The surface this binder covers is a stretch of mostly nonpolar helix, with neighbouring strands and loops that carry several charged side chains. It belongs to a SAF domain-containing protein from Nitrospirota, of which the sequence here may be a single domain. The binder is a 63-residue minibinder with two helices joined by a loop. Nothing here is measured: every structure is computed, and each binding change reflects how a prediction rates the variant's interface.

Target: MSRSCWLPFVLLTIMSWVPPVWGDDDQVFFAVVSAVPKDKMGIPAKVLAEGAVSDLKLIPGDTVAGNPVWRTLEVCHALRIEGAKTAEGVKVLSARVLDASMLPMALQGYAGDCLIKKALEIAPLAD

Starting binder: SEALYERMLRVYKAITKMFAKFFAAAEEEEEEEDEEERARRYAFFQKIVFKALLEVYEEYLNQ

Here is the predicted structure of the unmutated complex.
């Protein structure tokens, strides 16, 4: 009866031996939110990664649902992201809204253009 | 013209409102904001306002 209890113990021992560095070495990404879909499962953004800006999706990690930044994301938000790049985008483990002037220069133009476009949509020419 | 002026004013107000909204929490929590950081933010704001108003003027000229 007690012999079957050692298998879970062995698995726990193996998991605790793995250095936490593997899961804790998040990369820092900077992004400008391009759109906010209703479900927020994949947020399109301009992302600066490895010296290049590309269109990637921001995918929420398990801890992000409790993050107020994620619940209140808006188009044109400038973000500092801790996460990992994947084949489909960036898995987000944490996010913080930045002042767009704090973005790397490669993204500041995109942030500015986003804000201008949004302002023109909010305040259209009178017909 | 009066229509152009009113459009520019609305665009300026929209940009000002978005800047206040996006950055208000950071300003309230960081009262020891670096003067250089504040100057950089203001310069970025001025650049965006100028660029937006220029686009409005160009739209007006294309009517």
């Amino acid at each position: 009866m007690s012999r079957s209890c050692w298998l879970p113990f062995v698995l726990l021992t193996i998991m605790s031996w793995v250095p936490p560095v593997w899961g804790d070495d998040d990369q820092v990404f900077f992004a400008v939110v391009s759109a906010v879909p209703k479900d927020k499962m994949g947020i399109p953004a301009k992302v600066l990664a490895e010296g290049a800006v590309s269109d990637l999706k921001l995918i929420p990690g398990d801890t992000v649902a409790g993050n107020p930044v994620w619940r209140t994301l808006e188009v044109c938000h400038a973000l500092r992201i801790e996460g990992a790049k994947t084949a489909e985008g960036v898995k987000v483990l944490s996010a913080r809204v930045l002042d767009a002037s704090m973005l790397p220069m490669a993204l500041q133009g995109y942030a500015g253009d986003c804000l201008i476009k949004k302002a023109l949509e909010i305040a259209p020419l009178a017909d | 013209s009066e229509a152009l002026y009113e459009r520019m004013l609305r665009v300026y107000k929209a940009i000002t409102k978005m800047f206040a909204k996006f950055f208000a929490a950071a300003e309230e929590e960081e009262e020891e904001e670096d003067e250089e950081e504040r100057a950089r933010r203001y310069a970025f704001f001025q650049k965006i306002v100028f660029k937006a108003l220029l686009e409005v003027y160009e739209e007006y000229l294309n009517q």

The binder's first helix runs along target Leu115, Ala119 and Leu120, between the loop around Pro124 and the region around Glu74. Its second helix covers target Ala100 to Met102, Gly112 and Ile116. Every mutation is in the binder, and each variant is made from and compared with the working design, the best one so far.

What happens when E30F+E59Q removes an acid from the binder's loop and another from its second helix?

Result: The pair is predicted to be advantageous and becomes the working design. Binder Glu30 gives up a salt bridge with target Arg96, and Phe30 finds no steady partner. Binder Gln59 grazes target Leu120, where Glu59 had no lasting contact. These changes do not explain the gain, though they suggest the salt bridge is dispensable.

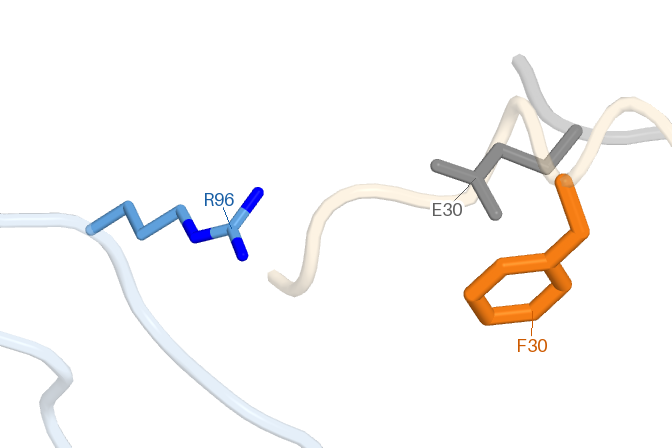
E30F near target Arg96, with the old side chain in gray, the new one in orange and target residues in blue. Throughout, dashed lines are the polar contacts of just the one model drawn; the text goes by what most predictions agree on, which may be fewer bonds.

How does the first helix respond to F22D, which trades an aromatic ring for a short acid?

Result: The mutation is predicted to be tolerated, and the working design stays as it is. Binder Phe22 packs against target Cys76, His77 and Leu115, whereas Asp22 loses that packing and sits near the like charge of target Glu74. Both changes look unfavorable, so the contacts leave this outcome unexplained.

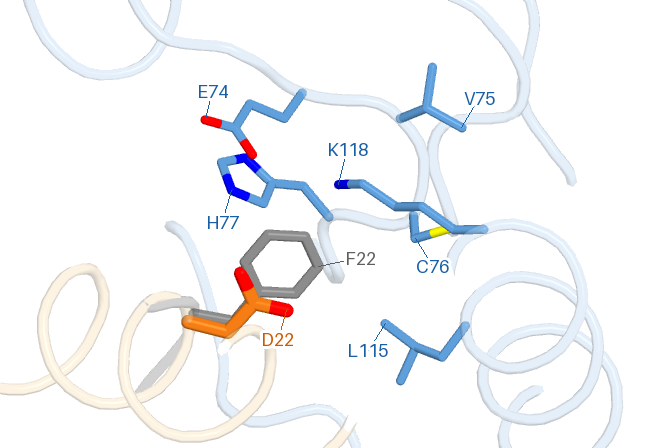
F22D with target Glu74, Cys76, His77 and Leu115.

Does V11M, a longer nonpolar side chain in the first helix, suit the target's helix?

Result: The prediction is that V11M is damaging, so it is set aside. Binder Val11 rests on target Leu120, and Met11 reaches both Leu120 and Ala119. An extra contact need not be an improvement: compact valine may simply fit this space better.

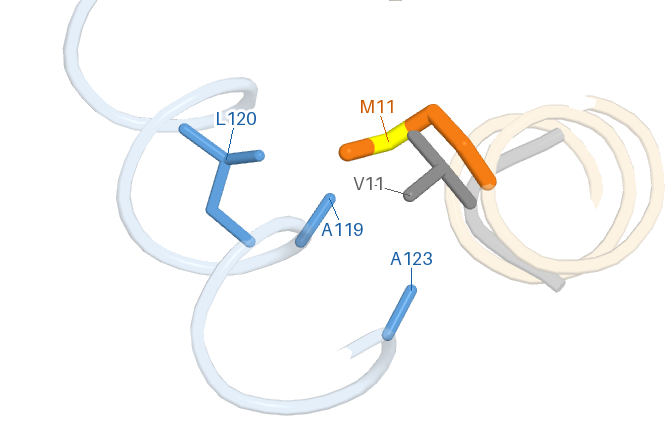
V11M beside target Ala119, Leu120 and Ala123.

What if F22V keeps binder position 22 nonpolar but makes it smaller?

Result: This variant is predicted to be damaging, and Phe22 stays. Valine loses the ring's packing on target Cys76, His77 and Leu115 and only brushes Val97, Leu98 and Asp99. Lost packing cannot be the whole explanation, because aspartate loses it too and is tolerated in the same design.

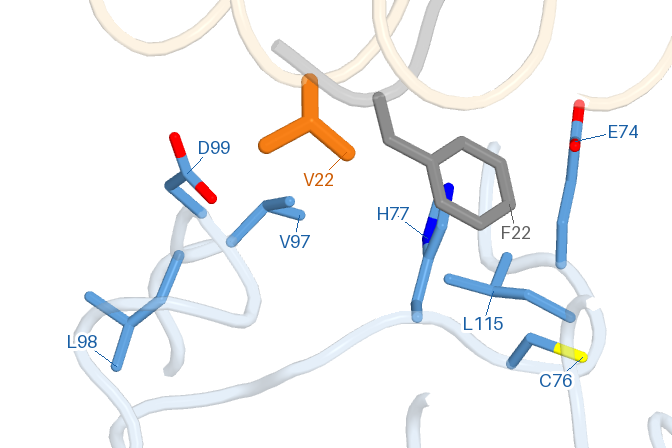
F22V with target Cys76, His77, Leu115 and Val97 to Asp99.

How does M18R+E27L fare, with a positive charge in the first helix and a leucine in the loop?

Result: Together they are predicted to be damaging, and neither is kept. Binder Met18 packs on target Leu115, Lys118 and Ala119. Arg18 retains Lys118, forms a salt bridge with Glu74 and hydrogen-bonds to the backbone of Val75. Binder Phe22 gains target Glu74, but binder Phe19 loses target Leu115. The new polar bonds may not repay the uncovering of Leu115. Binder position 27 has no steady contact either way, though its mutation could still contribute.

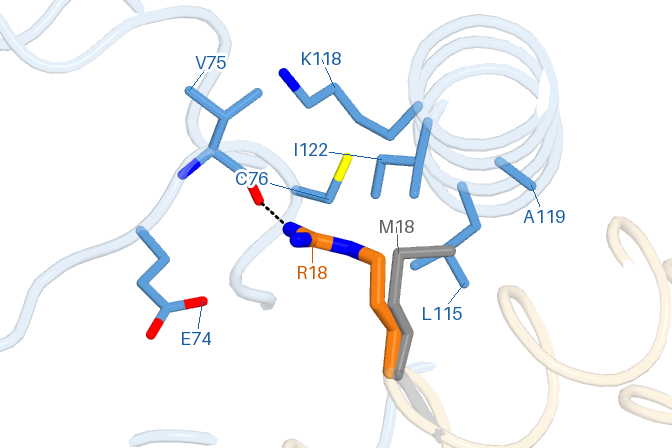
M18R among target Glu74, Val75, Leu115, Lys118 and Ala119.

Does it matter which base the second helix carries at position 40, as R40K asks?

Result: Lysine is predicted to be tolerated, leaving the working design unchanged. Binder Arg40 packs on target Ser101, which Lys40 only skims, and binder Phe19 slips off target Leu115. Neither contact seems essential on its own in this design.

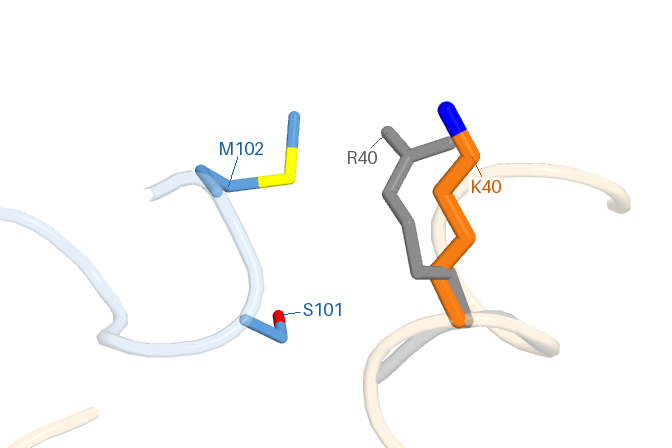
R40K next to target Ser101 and Met102.

What comes of E27Q+I48E+A52L, which alters the loop and two target-facing sites on the second helix?

Result: The combination is predicted to be damaging and is dropped. Binder Gln27 gains packing on target Arg96 and a backbone hydrogen bond with Val97. Binder Leu52 adds target Leu120 to alanine's contact with Ile116, while binder Glu55 loses Leu120. Binder Glu48 still lies on target Gly112 and Ile116, as isoleucine does, but brings a negative charge close to Asp113. An acid on nonpolar surface beside another acid is a plausible cause, although no variant isolates it.

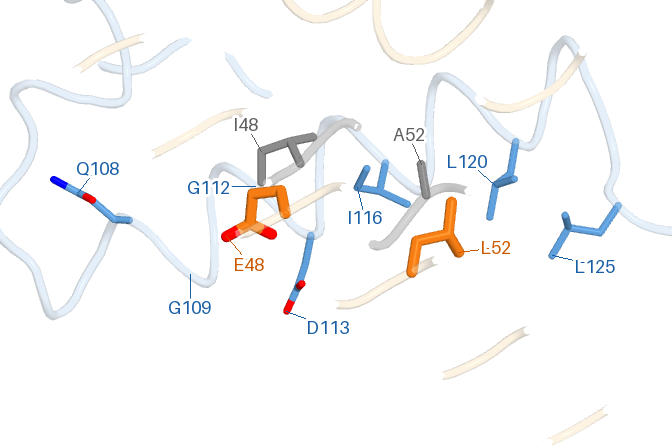
I48E+A52L with target Gly112, Asp113, Ile116 and Leu120.

What does K21R do to the first helix's salt bridge with target Glu74?

Result: Arginine is predicted to be advantageous, and K21R joins the working design. Binder Arg21 keeps the salt bridge despite lying near the like charge of target Lys118, and binder Phe22 now packs on Glu74 too. Arginine's broad, flat charged group may engage the acid better than lysine's tip does.

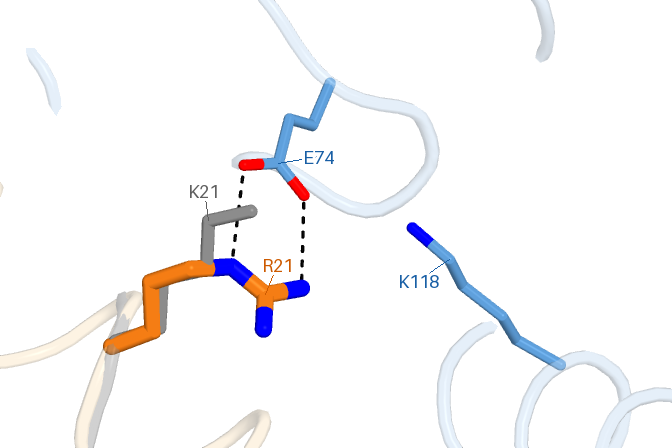
K21R with target Glu74 and Lys118.

How does the first helix take I15L+M18T+F23A, which reshapes one side chain and shrinks two?

Result: Predicted to be advantageous, all three mutations are carried forward. Binder Leu15 packs on target Ala119, just as Ile15 does. Binder Thr18 keeps target Lys118 but gives up methionine's contacts with Leu115 and Ala119, and binder Ala23 loses phenylalanine's faint touch on target Asp99. Smaller side chains might let the helix settle better, but the contacts do not show why the variant gains or which mutation is responsible.

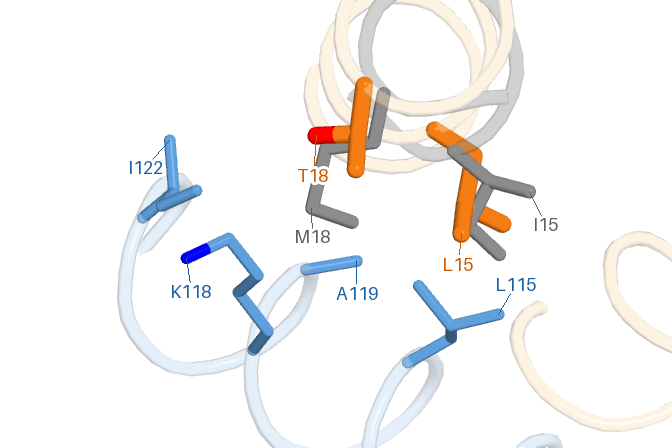
M18T+I15L facing target Leu115, Lys118 and Ala119.

What does F22D do in the working design as it now stands?

Result: This time it is predicted to be severely damaging, and it is rejected. Binder Phe22 packs on target Glu74, Cys76, His77 and Leu115, while Asp22 hardly reaches His77. Other packing goes too: binder Thr18 on target Lys118, binder Arg21 on target Glu74, and binder Ala26 on target Val97. With its neighbours changed, including the loss of Met18 from target Leu115, the ring may now bear more of the load. Tolerance in one design need not transfer to the next.

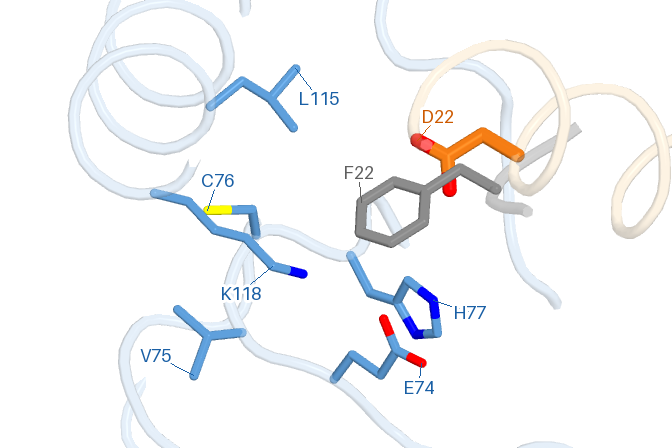
F22D in the updated binder, with target Glu74, Cys76, His77, Leu115 and Lys118.

What follows from trimming three side chains in the loop and second helix with E29A+I48V+V56A?

Result: The trio is predicted to be highly damaging and is discarded. No reliable bound arrangement emerges, so its contacts cannot be read. In the working design, binder Glu29 has no steady partner, Val56 grazes target Leu120, and Ile48 packs on target Gly112 and Ile116. Shortening Ile48 could leave a gap over the glycine, but the other mutations may share the blame.

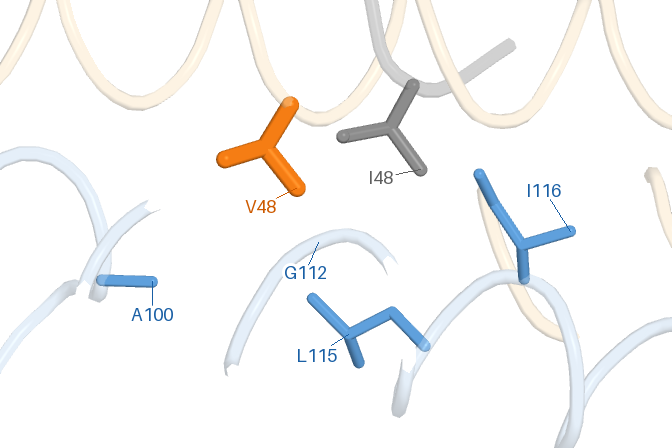
I48V, laid onto the working design's pose, with target Gly112, Leu115 and Ile116.

What is the effect of enlarging two side chains on the first helix with T16R+A25L?

Result: Both together are predicted to be tolerated, and the working design stands. Binder position 16 has no steady target contact with either residue. Binder Leu25 packs on target His77 in place of alanine's Val97, and binder Lys51 forms a salt bridge with target Asp113. Trading one packing partner for another may explain the even outcome.

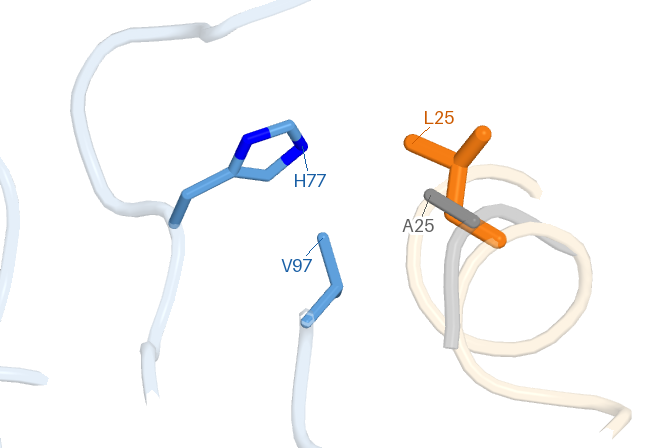
A25L with target His77 and Val97.

How does F22K+E37Y+A52V, spread over both helices, affect the complex?

Result: The predicted effect is severely damaging, and none of the mutations is kept. The variant has no trustworthy docked position. The mutations replace binder Phe22 in its patch around target Cys76, binder Glu37 on target Met102, and binder Ala52 on target Ile116. Losing the ring is a reasonable suspect, given F22D in this same design, but the effects cannot be separated.

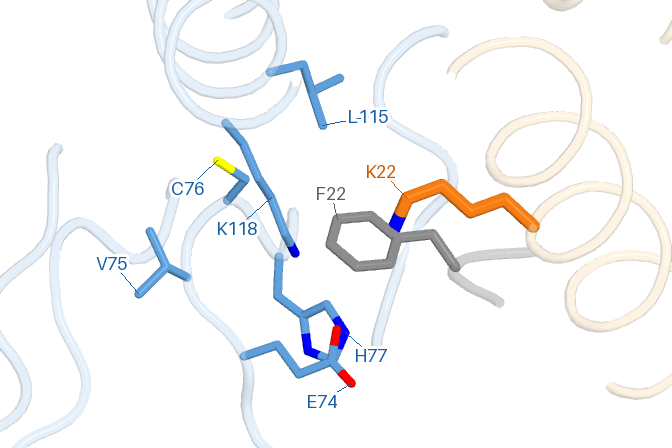
F22K with target Glu74, Cys76, His77 and Leu115.

What happens when F44M swaps a ring on the second helix for a flexible chain?

Result: Methionine is predicted to be tolerated but is not adopted. Binder Met44 keeps phenylalanine's packing on target Ala100 and Ser101 and adds Gln108. Binder Ile48 gains target Leu115, and binder Lys51 pairs with target Asp113. This site appears to accept nonpolar bulk without requiring a ring.

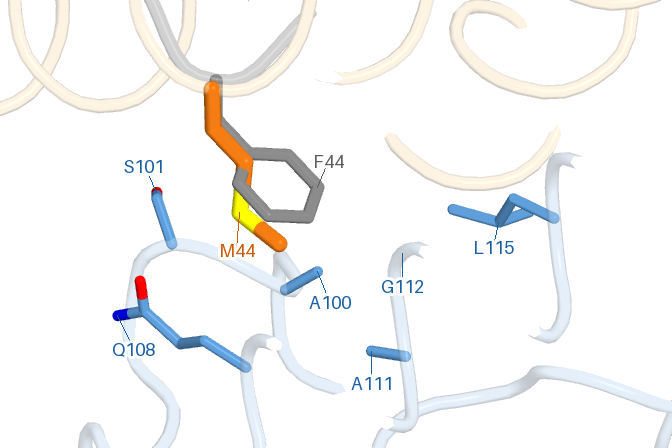
F44M with target Ala100, Ser101 and Gln108.

And what of F19W, a larger ring on the first helix?

Result: This mutation is also predicted to be tolerated, and Phe19 remains. Binder Trp19 leaves target Leu115 and just brushes Asp99. Meanwhile binder Phe44 gains target Gln108, and binder Lys51 bridges to target Asp113. These additions may offset the loss, or the original contact may matter little.

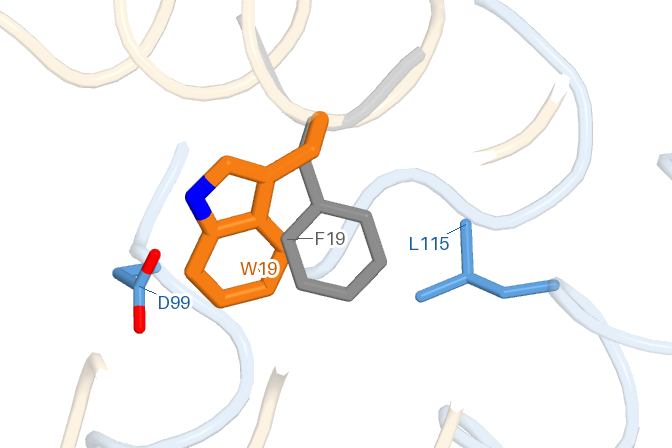
F19W with target Asp99 and Leu115.

How does V11I+A52E+Q59R play out around target Ile116 and Leu120?

Result: The set is predicted to be damaging and is left behind. Binder Ile11 adds target Leu125 to valine's contact with Leu120, while binder Arg7 loses its packing on Leu125 and its hydrogen bond to the backbone of target Ala123. Binder Glu52 puts a charge where alanine meets target Ile116, and binder Arg59 loses glutamine's light touch on target Leu120. Crowding at binder position 11 would agree with V11M, though the acid on nonpolar surface is equally plausible.

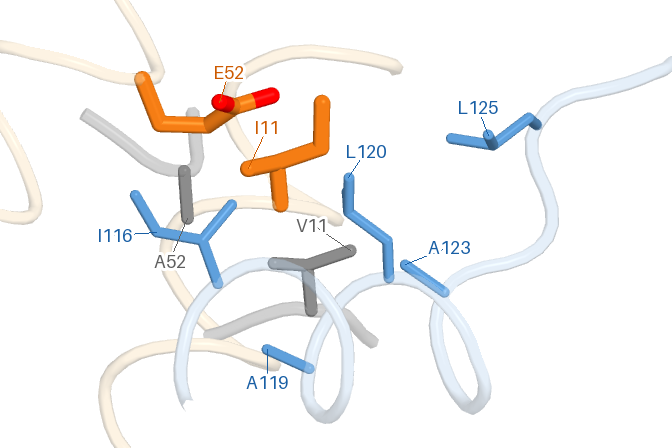
V11I+A52E with target Ile116, Leu120, Ala123 and Leu125.

What does F22M+F44I+E55K do by replacing two rings and reversing a charge?

Result: This variant is predicted to be strongly damaging and is not kept. Binder Met22 holds target Leu115 but loses Glu74, Cys76 and His77. Binder Ile44 still packs on target Ala100 and Ser101, and binder Lys55 adds target Ile116 to glutamate's contact with Leu120. Binder Thr18 and Ala26 lose their packing, as they do with F22D in this design. That resemblance points toward position 22 without proving it responsible.

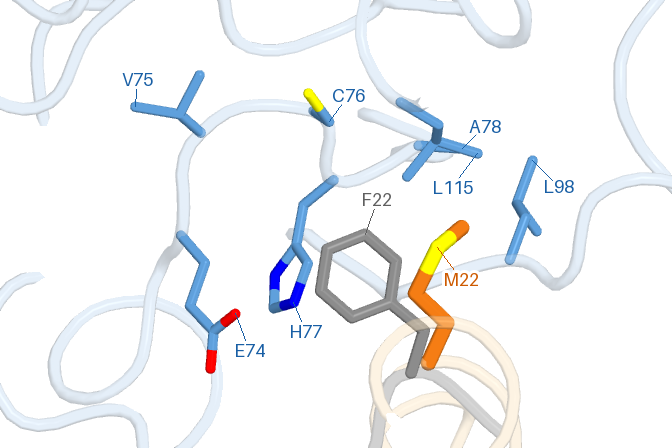
F22M with target Glu74, Cys76, His77 and Leu115.

The best design overall carries I15L+M18T+K21R+F23A+E30F+E59Q. It is predicted to be far better than the starting binder, with a confidently modelled interface.

Final binder: SEALYERMLRVYKALTKTFARFAAAAEEEFEEEDEEERARRYAFFQKIVFKALLEVYEQYLNQ

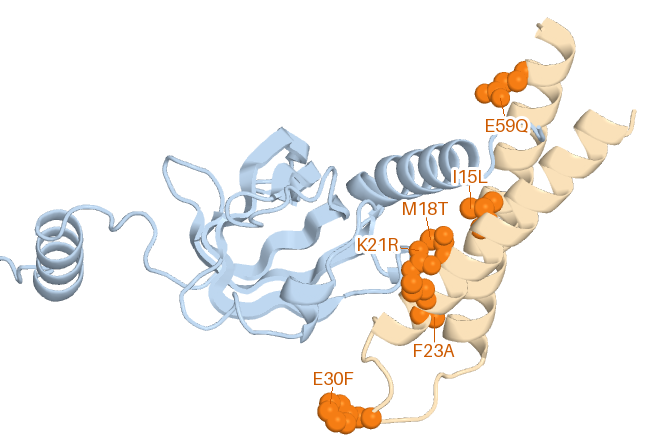
The final complex, with the target in pale blue, the binder in pale orange and side chains that differ from the start as orange spheres.

For this target, the predictions favor phenylalanine at binder position 22, spanning target Glu74, Cys76, His77 and Leu115, with arginine beside it at position 21 to pair with Glu74. Along the target's helix they favor modest side chains: binder Val11 on Leu120, Leu15 on Ala119, Thr18 on Lys118, Ile48 over Gly112 and Ile116, and Ala52 on Ile116. The evidence for all but Val11 comes from combined mutations. Binder position 44 accepts phenylalanine or methionine against target Ala100 and Ser101, and binder Arg7 and Arg10 hydrogen-bond to the backbone of target Ala123 and Pro124.

The predictions argue against replacing Phe22 or enlarging Val11 and, less certainly, against shortening Ile48 or placing acids at binder positions 48 and 52. They favor a close fit on the target's nonpolar surface over simply adding contacts or salt bridges.